# Side-chain recognition between a minibinder and a Bacillaceae HTH protein

The target is an HTH domain-containing protein from Bacillaceae.

Target sequence: MKKLTAYNADVQKYMQRNRLSTQKKYEIMDTMRKRVDDTNQSFESLFPSQSKRKGVMDHIVYMLSGNGICKISAETLASKADCSVRTVTDTVRALKQTGEILVAGLADGKNKYVFVLKTHPNFTIIMKEVFYLDT

Starting minibinder: RRRRRRRRRRRRRRRRGDGGSFALMVDEDESPEEEEDFFYNIIVILSVVFPGISPNNPSFYSDESMEKYREYLERRGMPPSIVERFIRFLRRRQ

Backbone model:
């Protein structure tokens, strides 16, 4: 079984006209918090306030606030959140466990995460066009 | 019938975008961590495909739902042996 991966060019198409929004970020965060807390998980426990982990998650959600997909390396996330790469990988694991964000890699090019937001209106078209999966 | 559909998107890929292919082969040597990562992605996809069924809802883990997942995943090309391992993975999460 191969990891779920995307070609850089397919992801890059969604980076054009990618209007990131702090307001959309907070809307996505509120939705994720409600959905996670409606499970046997705790959003606060996964992403403690004022923690570096919360900072990593916050930046990922911001990058998803435009078109619902992004690509970024663990090293860049660590720099953005002023934390170790280990903190980044731990945060990504926590995000996987929420079931709210699909986590893939690049098939061609640098080692980057590709994140896709499940609740974004573009999710189904992204899965079809970037991952060639009809949902 | 004129076939226009050239293999457009697959620079090196065979049929990646055709019909939502789960025609992925699981290598028996694949690490448990890599398999678990793949299965988390499948959970995300299933929660979109079956919107009345959510991982935080007991119905996600029901026998009826497992049957729906099996049919969908096999129809999309996932090998039956991998589908069975995914079903076991879900049961452990109950």
């Amino acid at each position: 079984m191969k990891k779920l991966t995307a070609y850089n060019a397919d992801v890059q198409k969604y980076m054009q006209r990618n209007r990131l929004s702090t307001q959309k970020k907070y809307e996505i965060m509120d939705t994720m918090r409600k959905r996670v807390d409606d499970t046997n998980q705790s959003f606060e426990s996964l992403f403690p306030s004022q923690s570096k982990r919360k900072g990593v998650m916050d930046h990922i959600v911001y990058m998803l606030s435009g078109n619902g997909i992004c690509k970024i390396s663990a090293e860049t996330l660590a720099s953005k959140a002023d934390c170790s790469v280990r903190t980044v990988t731990d945060t990504v694991r926590a995000l996987k466990q929420t079931g709210e964000i699909l986590v893939a890699g690049l098939a061609d090019g640098k080692n980057k995460y590709v994140f896709v937001l499940k609740t974004h209106p573009n999710f189904t078209i992204i899965m079809k066009e970037v991952f060639y999966l009809d949902t | 019938r004129r076939r226009r559909r050239r293999r457009r998107r697959r620079r090196r890929r065979r049929r990646r975008g055709d019909g939502g292919s789960f025609a992925l082969m699981v290598d028996e040597d694949e690490s448990p961590e890599e398999e678990e990562d793949f299965f988390y992605n499948i959970i995300v996809i299933l929660s979109v495909v079956f919107p009345g069924i959510s991982p935080n809802n007991p119905s996600f883990y029901s026998d009826e739902s497992m049957e729906k997942y099996r049919e969908y995943l096999e129809r999309r090309g996932m090998p039956p042996s991998i589908v069975e391992r995914f079903i076991r993975f879900l049961r452990r999460r109950q």

All structures and binding outcomes here are computed predictions, not measurements.

## The binder's loops

Trial 1 makes two loop changes, M25L and S54Q, and is predicted to strengthen binding. The binder's Met25 only grazes target Met1 and Lys2, whereas Leu25 rests against target Leu4 and Leu133 and forms a backbone hydrogen bond with Lys2. Binder Ser54 has no steady partner, but the longer Gln54 hydrogen-bonds to target Arg35 and Lys118. Either hydrophobic burial or added polar reach could account for the gain. The design with both changes becomes the current lead.

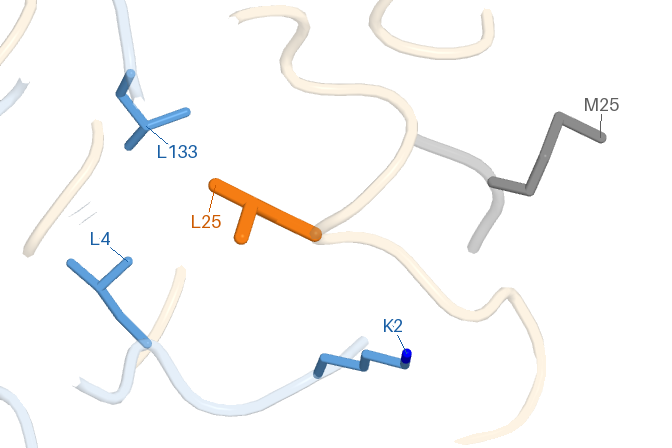
M25L beside target Lys2, Leu4 and Leu133, with the old side chain gray, the new one orange and the target's residues blue. Each close-up shows one of several predicted models, with close polar atoms joined by dashes; the text goes by what most predictions agree on, which may be fewer bonds.

Trial 2 combines L24Q and L25Q in the loop with V49L in helix 2, and the predicted effect is negative. Binder Gln24 loses a glancing contact with target Lys2. Gln25 gives up the backbone bond and the packing against target Leu4 and Leu133, merely brushing Lys3. Although binder Leu49 sits more fully against target Thr135, the binder shifts. A polar amide probably suits the two target leucines poorly, but that change is not tested alone.

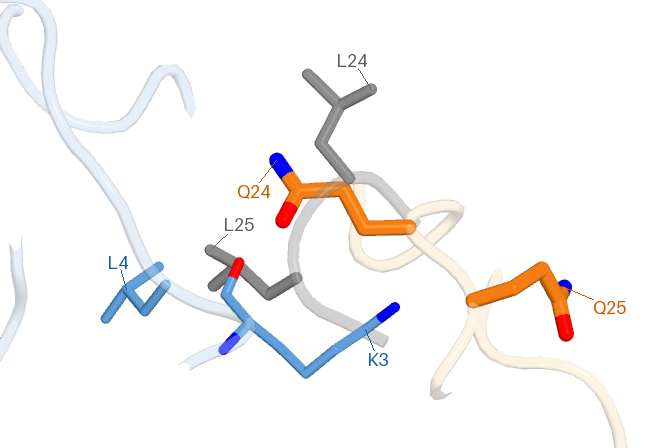
L25Q and L24Q near target Lys3 and Leu4, with the old binder laid onto the new pose.

## Helix 2 and its surroundings

In trial 3, the loop change G20K joins D37Y and N41L in helix 2, and binding is predicted to weaken greatly. In the current lead, Gly20 lies lightly against target residues 132 to 134, and Asp37 forms a salt bridge with target Lys96. Binder Asn41 touches target Leu4 and Leu102 while hydrogen-bonding to the backbone of Val103. The variant has no reliable modelled position, so its contacts are unknown, but tyrosine lacks the charge for that bridge and a leucine side chain cannot make that bond.

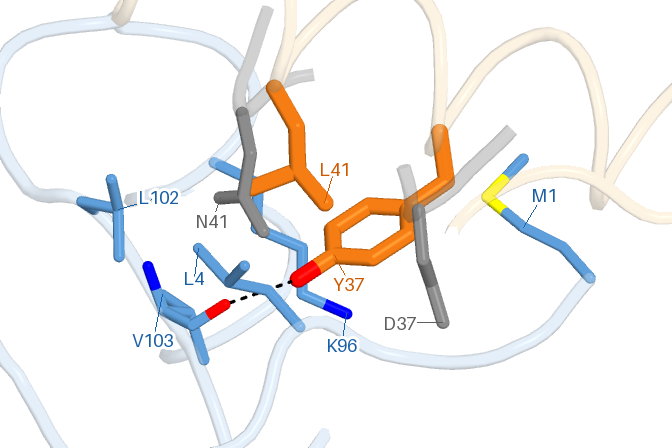
N41L and D37Y with target Leu4, Lys96, Leu102 and Val103.

Trial 4 makes one change in helix 2, V48L, with a strongly negative predicted effect. Binder Val48 nestles against target Lys118 and Phe123, while the leucine variant cannot be placed with confidence. Both side chains are hydrophobic, so shape is the likely cause: leucine is longer and branches farther from the backbone, and it may not fit where valine does.

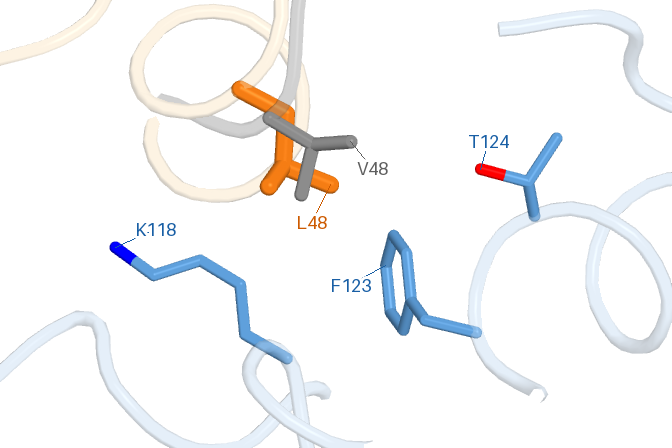
V48L beside target Lys118, Phe123 and Thr124.

Trial 5 pairs V48K with R76L in helix 3 and is predicted to weaken binding sharply. No dependable complex emerges. Lysine would bring a long, positive side chain up to target Phe123 and the similarly charged Lys118, while replacing binder Arg76 removes its hydrogen bond to the backbone of target Asp134. Either could matter, though both replacements of Val48 are consistent with a need for a compact side chain.

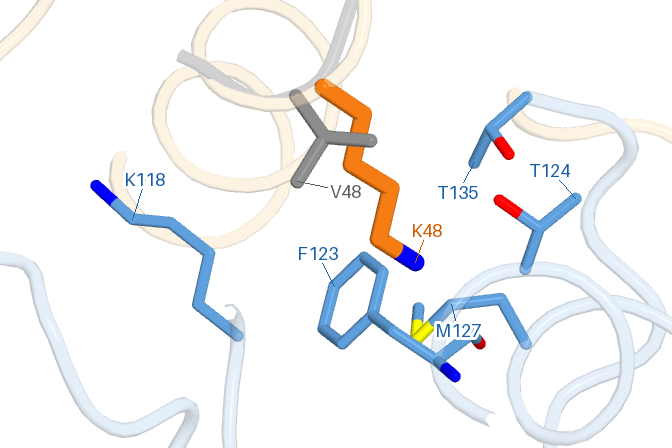
V48K laid onto the earlier pose, among target Lys118, Phe123, Thr124, Met127 and Thr135.

For trial 6, which combines F22L in the loop with E35D and F38I in helix 2, the predicted effect is negative. Each position keeps its partner: binder Leu22 meets target Leu133, and Asp35 and Ile38 meet target Met1, with Ile38 also reaching Lys2 and Lys3. Binder Asp27 and Asp29 gain contacts at the target's N-terminus. However, binder Asn41 parts from target Leu4, Ile45 from target Leu102, and Gln54 from target Lys118. The smaller side chains may seat the helix differently, at a cost farther along it.

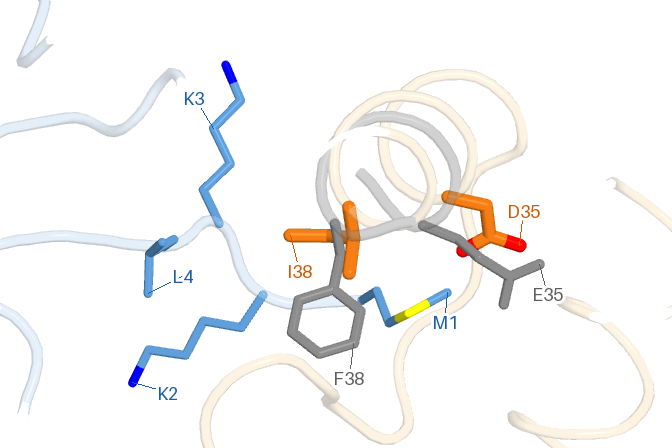
F38I and E35D beside target Met1, Lys2, Lys3 and Leu4.

Trial 7 introduces D37W and N41L in helix 2, which are predicted to weaken binding greatly. The variant's placement is too uncertain to read contacts from. Neither new side chain can reproduce the old polar links, from Asp37 to target Lys96 and from Asn41 to target Val103. Since binder Gly20 is intact this time, changes at these two helix positions are enough for a large loss.

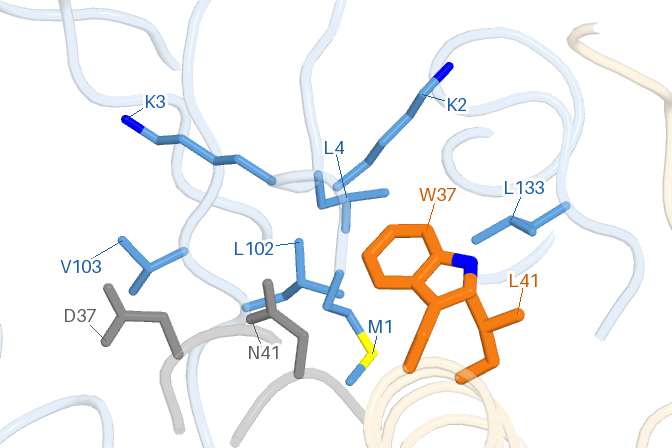
N41L and D37W laid onto the earlier pose, near target Leu4, Leu102 and Val103.

Trial 8 tests I45T and V49I, a turn apart on helix 2, and the predicted effect is strongly negative. Binder Ile45 lies against target Leu102 and Met127, whereas Val49 only skims target Thr135. The variant yields no trustworthy arrangement. Putting a smaller, polar threonine against that hydrophobic patch seems the likelier cause, although extra bulk at position 49 may contribute.

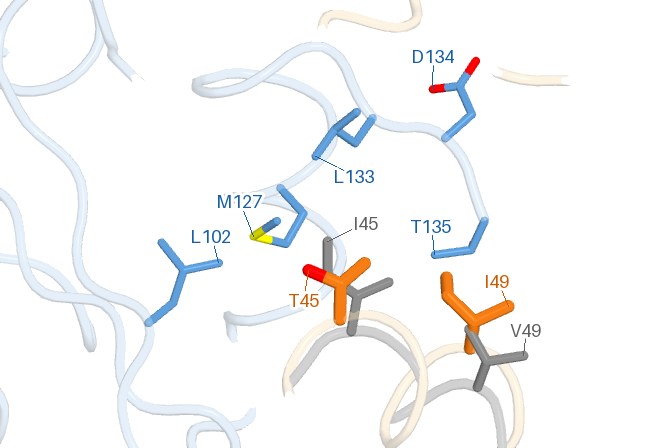
I45T and V49I with target Leu102, Met127 and Thr135.

The loop changes Q54I and N56S in trial 9 leave predicted binding about the same. Binder Ile54 loses the glutamine's hydrogen bonds to target Arg35 and Lys118. Ser56 keeps the contact with target Thr39 but drops the asparagine's bond to the Arg35 backbone. These polar links appear dispensable, perhaps because water competes well for them. Neither change is carried forward.

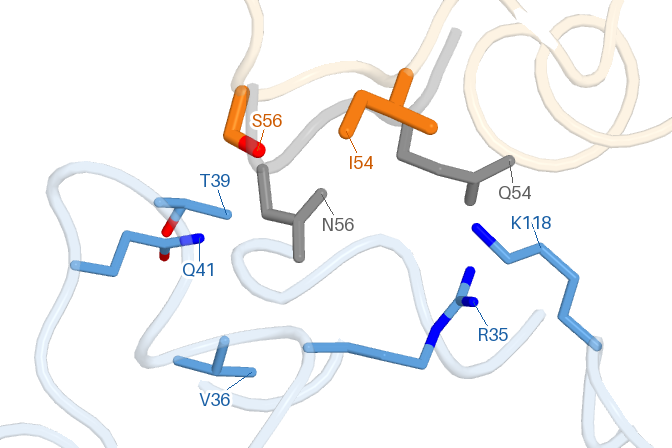
N56S and Q54I near target Arg35, Thr39 and Lys118.

Trial 10 makes N41D alone in helix 2, and binding is predicted to weaken severely. Aspartate is nearly the size of asparagine, yet the variant finds no convincing position on the target. It lacks the amide that can donate a hydrogen bond to the backbone of target Val103, and it would place a charge beside target Leu4 and Leu102. A need for that neutral donor would also fit both trials containing N41L.

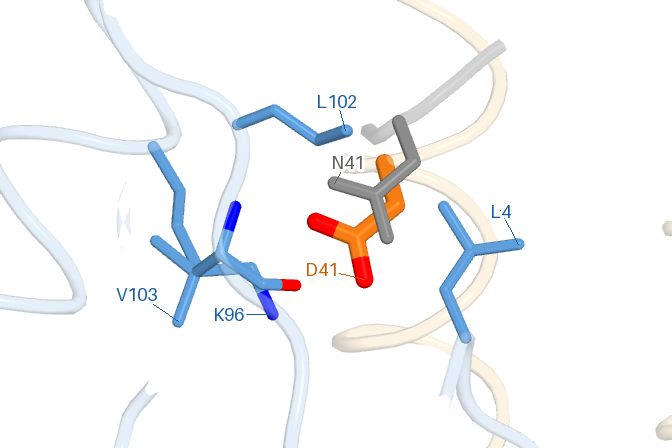
N41D among target Leu4, Lys96, Leu102 and Val103.

## Around the target's N-terminus

Trial 11 makes the loop change E30A, which is predicted to strengthen binding. Binder Glu30 both touches target Met1 and hydrogen-bonds to its backbone. Ala30 keeps only the packing, and binder Ile45 gains a contact with target Thr135. A small neutral group may be easier to settle beside methionine than a flexible carboxylate that must shed water. E30A joins the current lead.

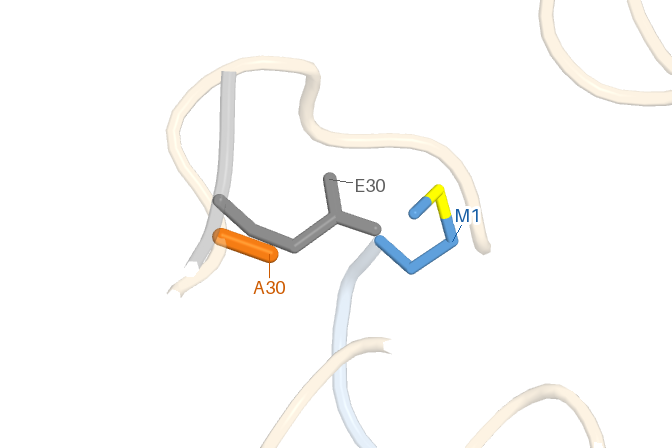
E30A beside target Met1.

Trial 12 combines R3F in helix 1 with L24E and V26T in the loop, and the predicted effect is positive. Binder position 3 has no steady contact before or after, and positions 24 and 26 remain only lightly engaged with target Lys2 and Met1, respectively. Binder Glu28 takes over from Asp27 in bonding to the Met1 backbone and also leans on Lys2, while binder Gln54 loses its bond to target Arg35. These contacts do not clearly explain the gain. All three changes are kept.

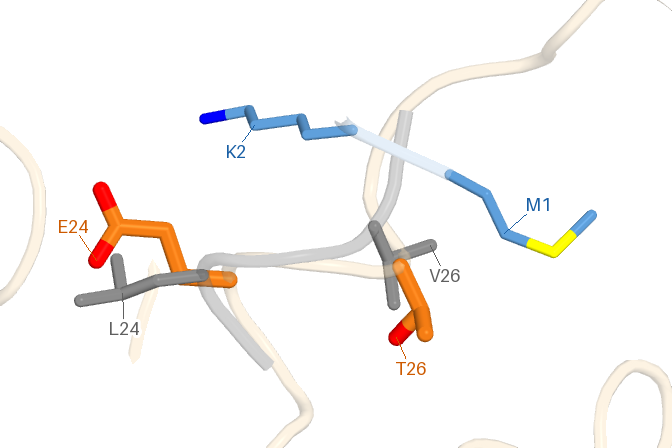
L24E and V26T near target Met1 and Lys2.

In trial 13, R6L in helix 1, E35K in helix 2 and the loop change Q54M are predicted to weaken binding greatly. Binder position 6 still has no steady partner, and Lys35 touches target Met1 as glutamate does. Met54 trades a hydrogen bond to target Lys118 for packing against Arg35. Binder Glu28 loses its hold on target Met1 and Lys2, and Ile45 leaves target Leu102. Because trial 9 tolerates losing Gln54, the charge reversal near the target's lysine-rich N-terminus is a plausible, though unisolated, cause.

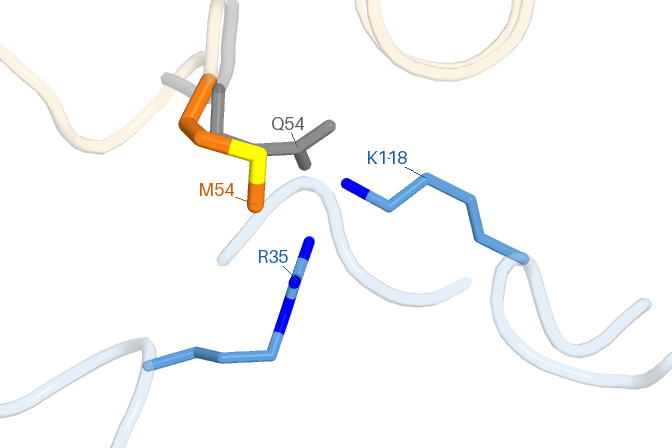
Q54M with target Arg35 and Lys118.

## The edges at target Phe131 and Lys96

Trial 14 brings together S21A in the loop and Y40L in helix 2, and binding is predicted to strengthen. Binder Ser21 only brushes target Tyr132 and Leu133, but Ala21 forms backbone hydrogen bonds with Phe131 and Tyr132. Binder Leu40 keeps the tyrosine's contact with target Lys96 and releases Gln97, which now bonds to binder Glu36. Binder Leu25 loses its hold on target Lys2, Leu4 and Leu133, while binder Phe38 picks up Leu4 and Ile45 picks up Leu133. The benefit may come from this wider rearrangement. Both changes enter the current lead.

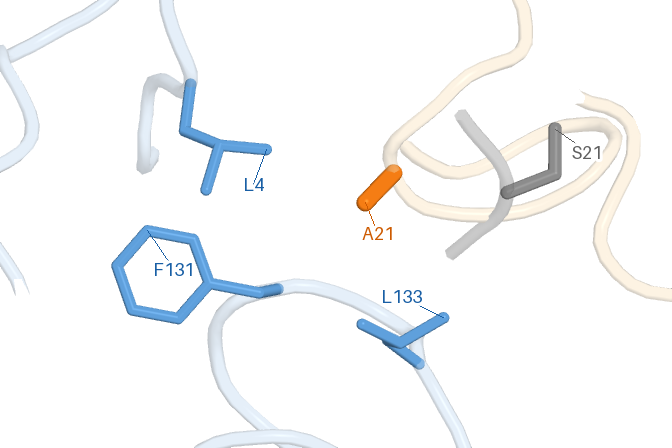
S21A near target Leu4, Phe131 and Leu133, with the old binder laid onto the new pose.

Trial 15 makes G20M in the loop and L40H in helix 2, with a strongly negative predicted effect. Binder His40 adds a hydrogen bond to the backbone of target Lys96 and a contact with Gln97, and Val44 reaches target Leu102. Yet binder Met20 loses glycine's light touch on target Phe131 and Tyr132, and the backbone bonds made by binder Ala21 and Glu28 disappear. Glycine may permit a loop shape that methionine resists, although histidine could share the responsibility.

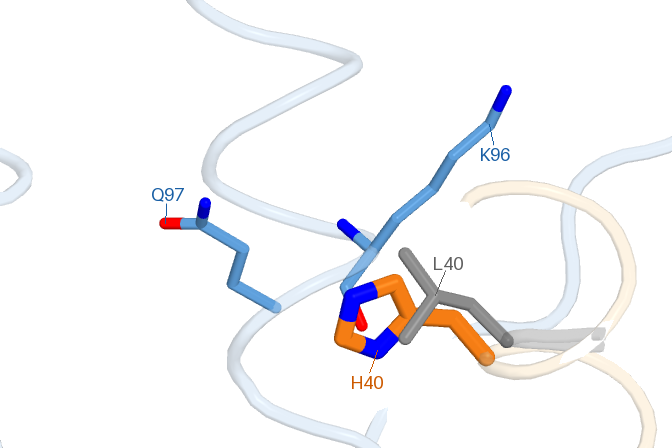
L40H beside target Lys96 and Gln97.

For trial 16, A21V in the loop and R85E in helix 4, the predicted effect is neutral. Binder Val21 exchanges alanine's backbone bonds for packing against target Leu4 and Phe131. Where Arg85 grazes target Met1, Glu85 forms a salt bridge with Lys2. Binder Glu35 and Phe38 also move from Met1 to Lys2, and Thr26 replaces Glu28 in bonding to the Met1 backbone. Gains and losses seem to cancel, and the current lead stands.

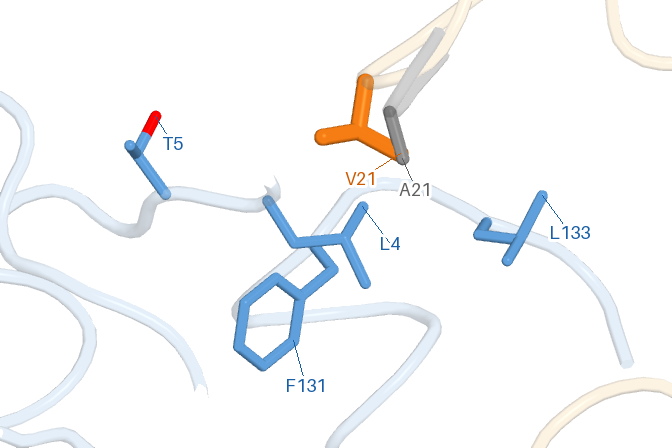
A21V with target Leu4, Thr5, Phe131 and Leu133.

## The interface as a whole

The best design comes from trial 14 and is predicted to bind far more strongly than the start. It carries R3F, S21A, L24E, M25L, V26T, E30A, Y40L and S54Q.

Final sequence: RRFRRRRRRRRRRRRRGDGGAFAELTDEDASPEEEEDFFLNIIVILSVVFPGIQPNNPSFYSDESMEKYREYLERRGMPPSIVERFIRFLRRRQ

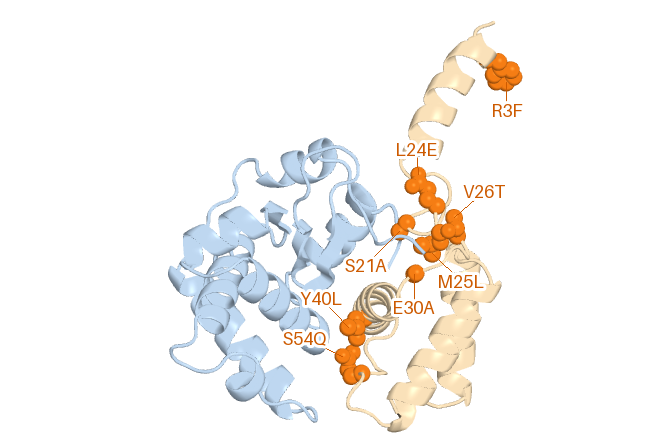
The final complex, with the target pale blue, the binder pale orange and side chains that differ from the start as orange spheres.

The predictions favor preserving the binder's helix 2 core. The clearest cases are a neutral amide at position 41, facing the backbone of target Val103, and a compact valine at 48, against target Lys118 and Phe123. Combined changes suggest, less firmly, a hydrophobic Ile45 for target Leu102 and Met127, an acidic Asp37 for target Lys96, and an acidic Glu35 and aromatic Phe38 at the target's N-terminus.

Around this core, the predictions favor small loop residues: Ala30 beside target Met1, and probably Gly20 and Ala21 along target Phe131 and Tyr132. They disfavor a negative charge at binder position 41 and extra length at 48, and probably also polarity at 45, a positive charge at 35 and bulk at 20. The hydrogen bonds from binder positions 54 and 56 appear optional.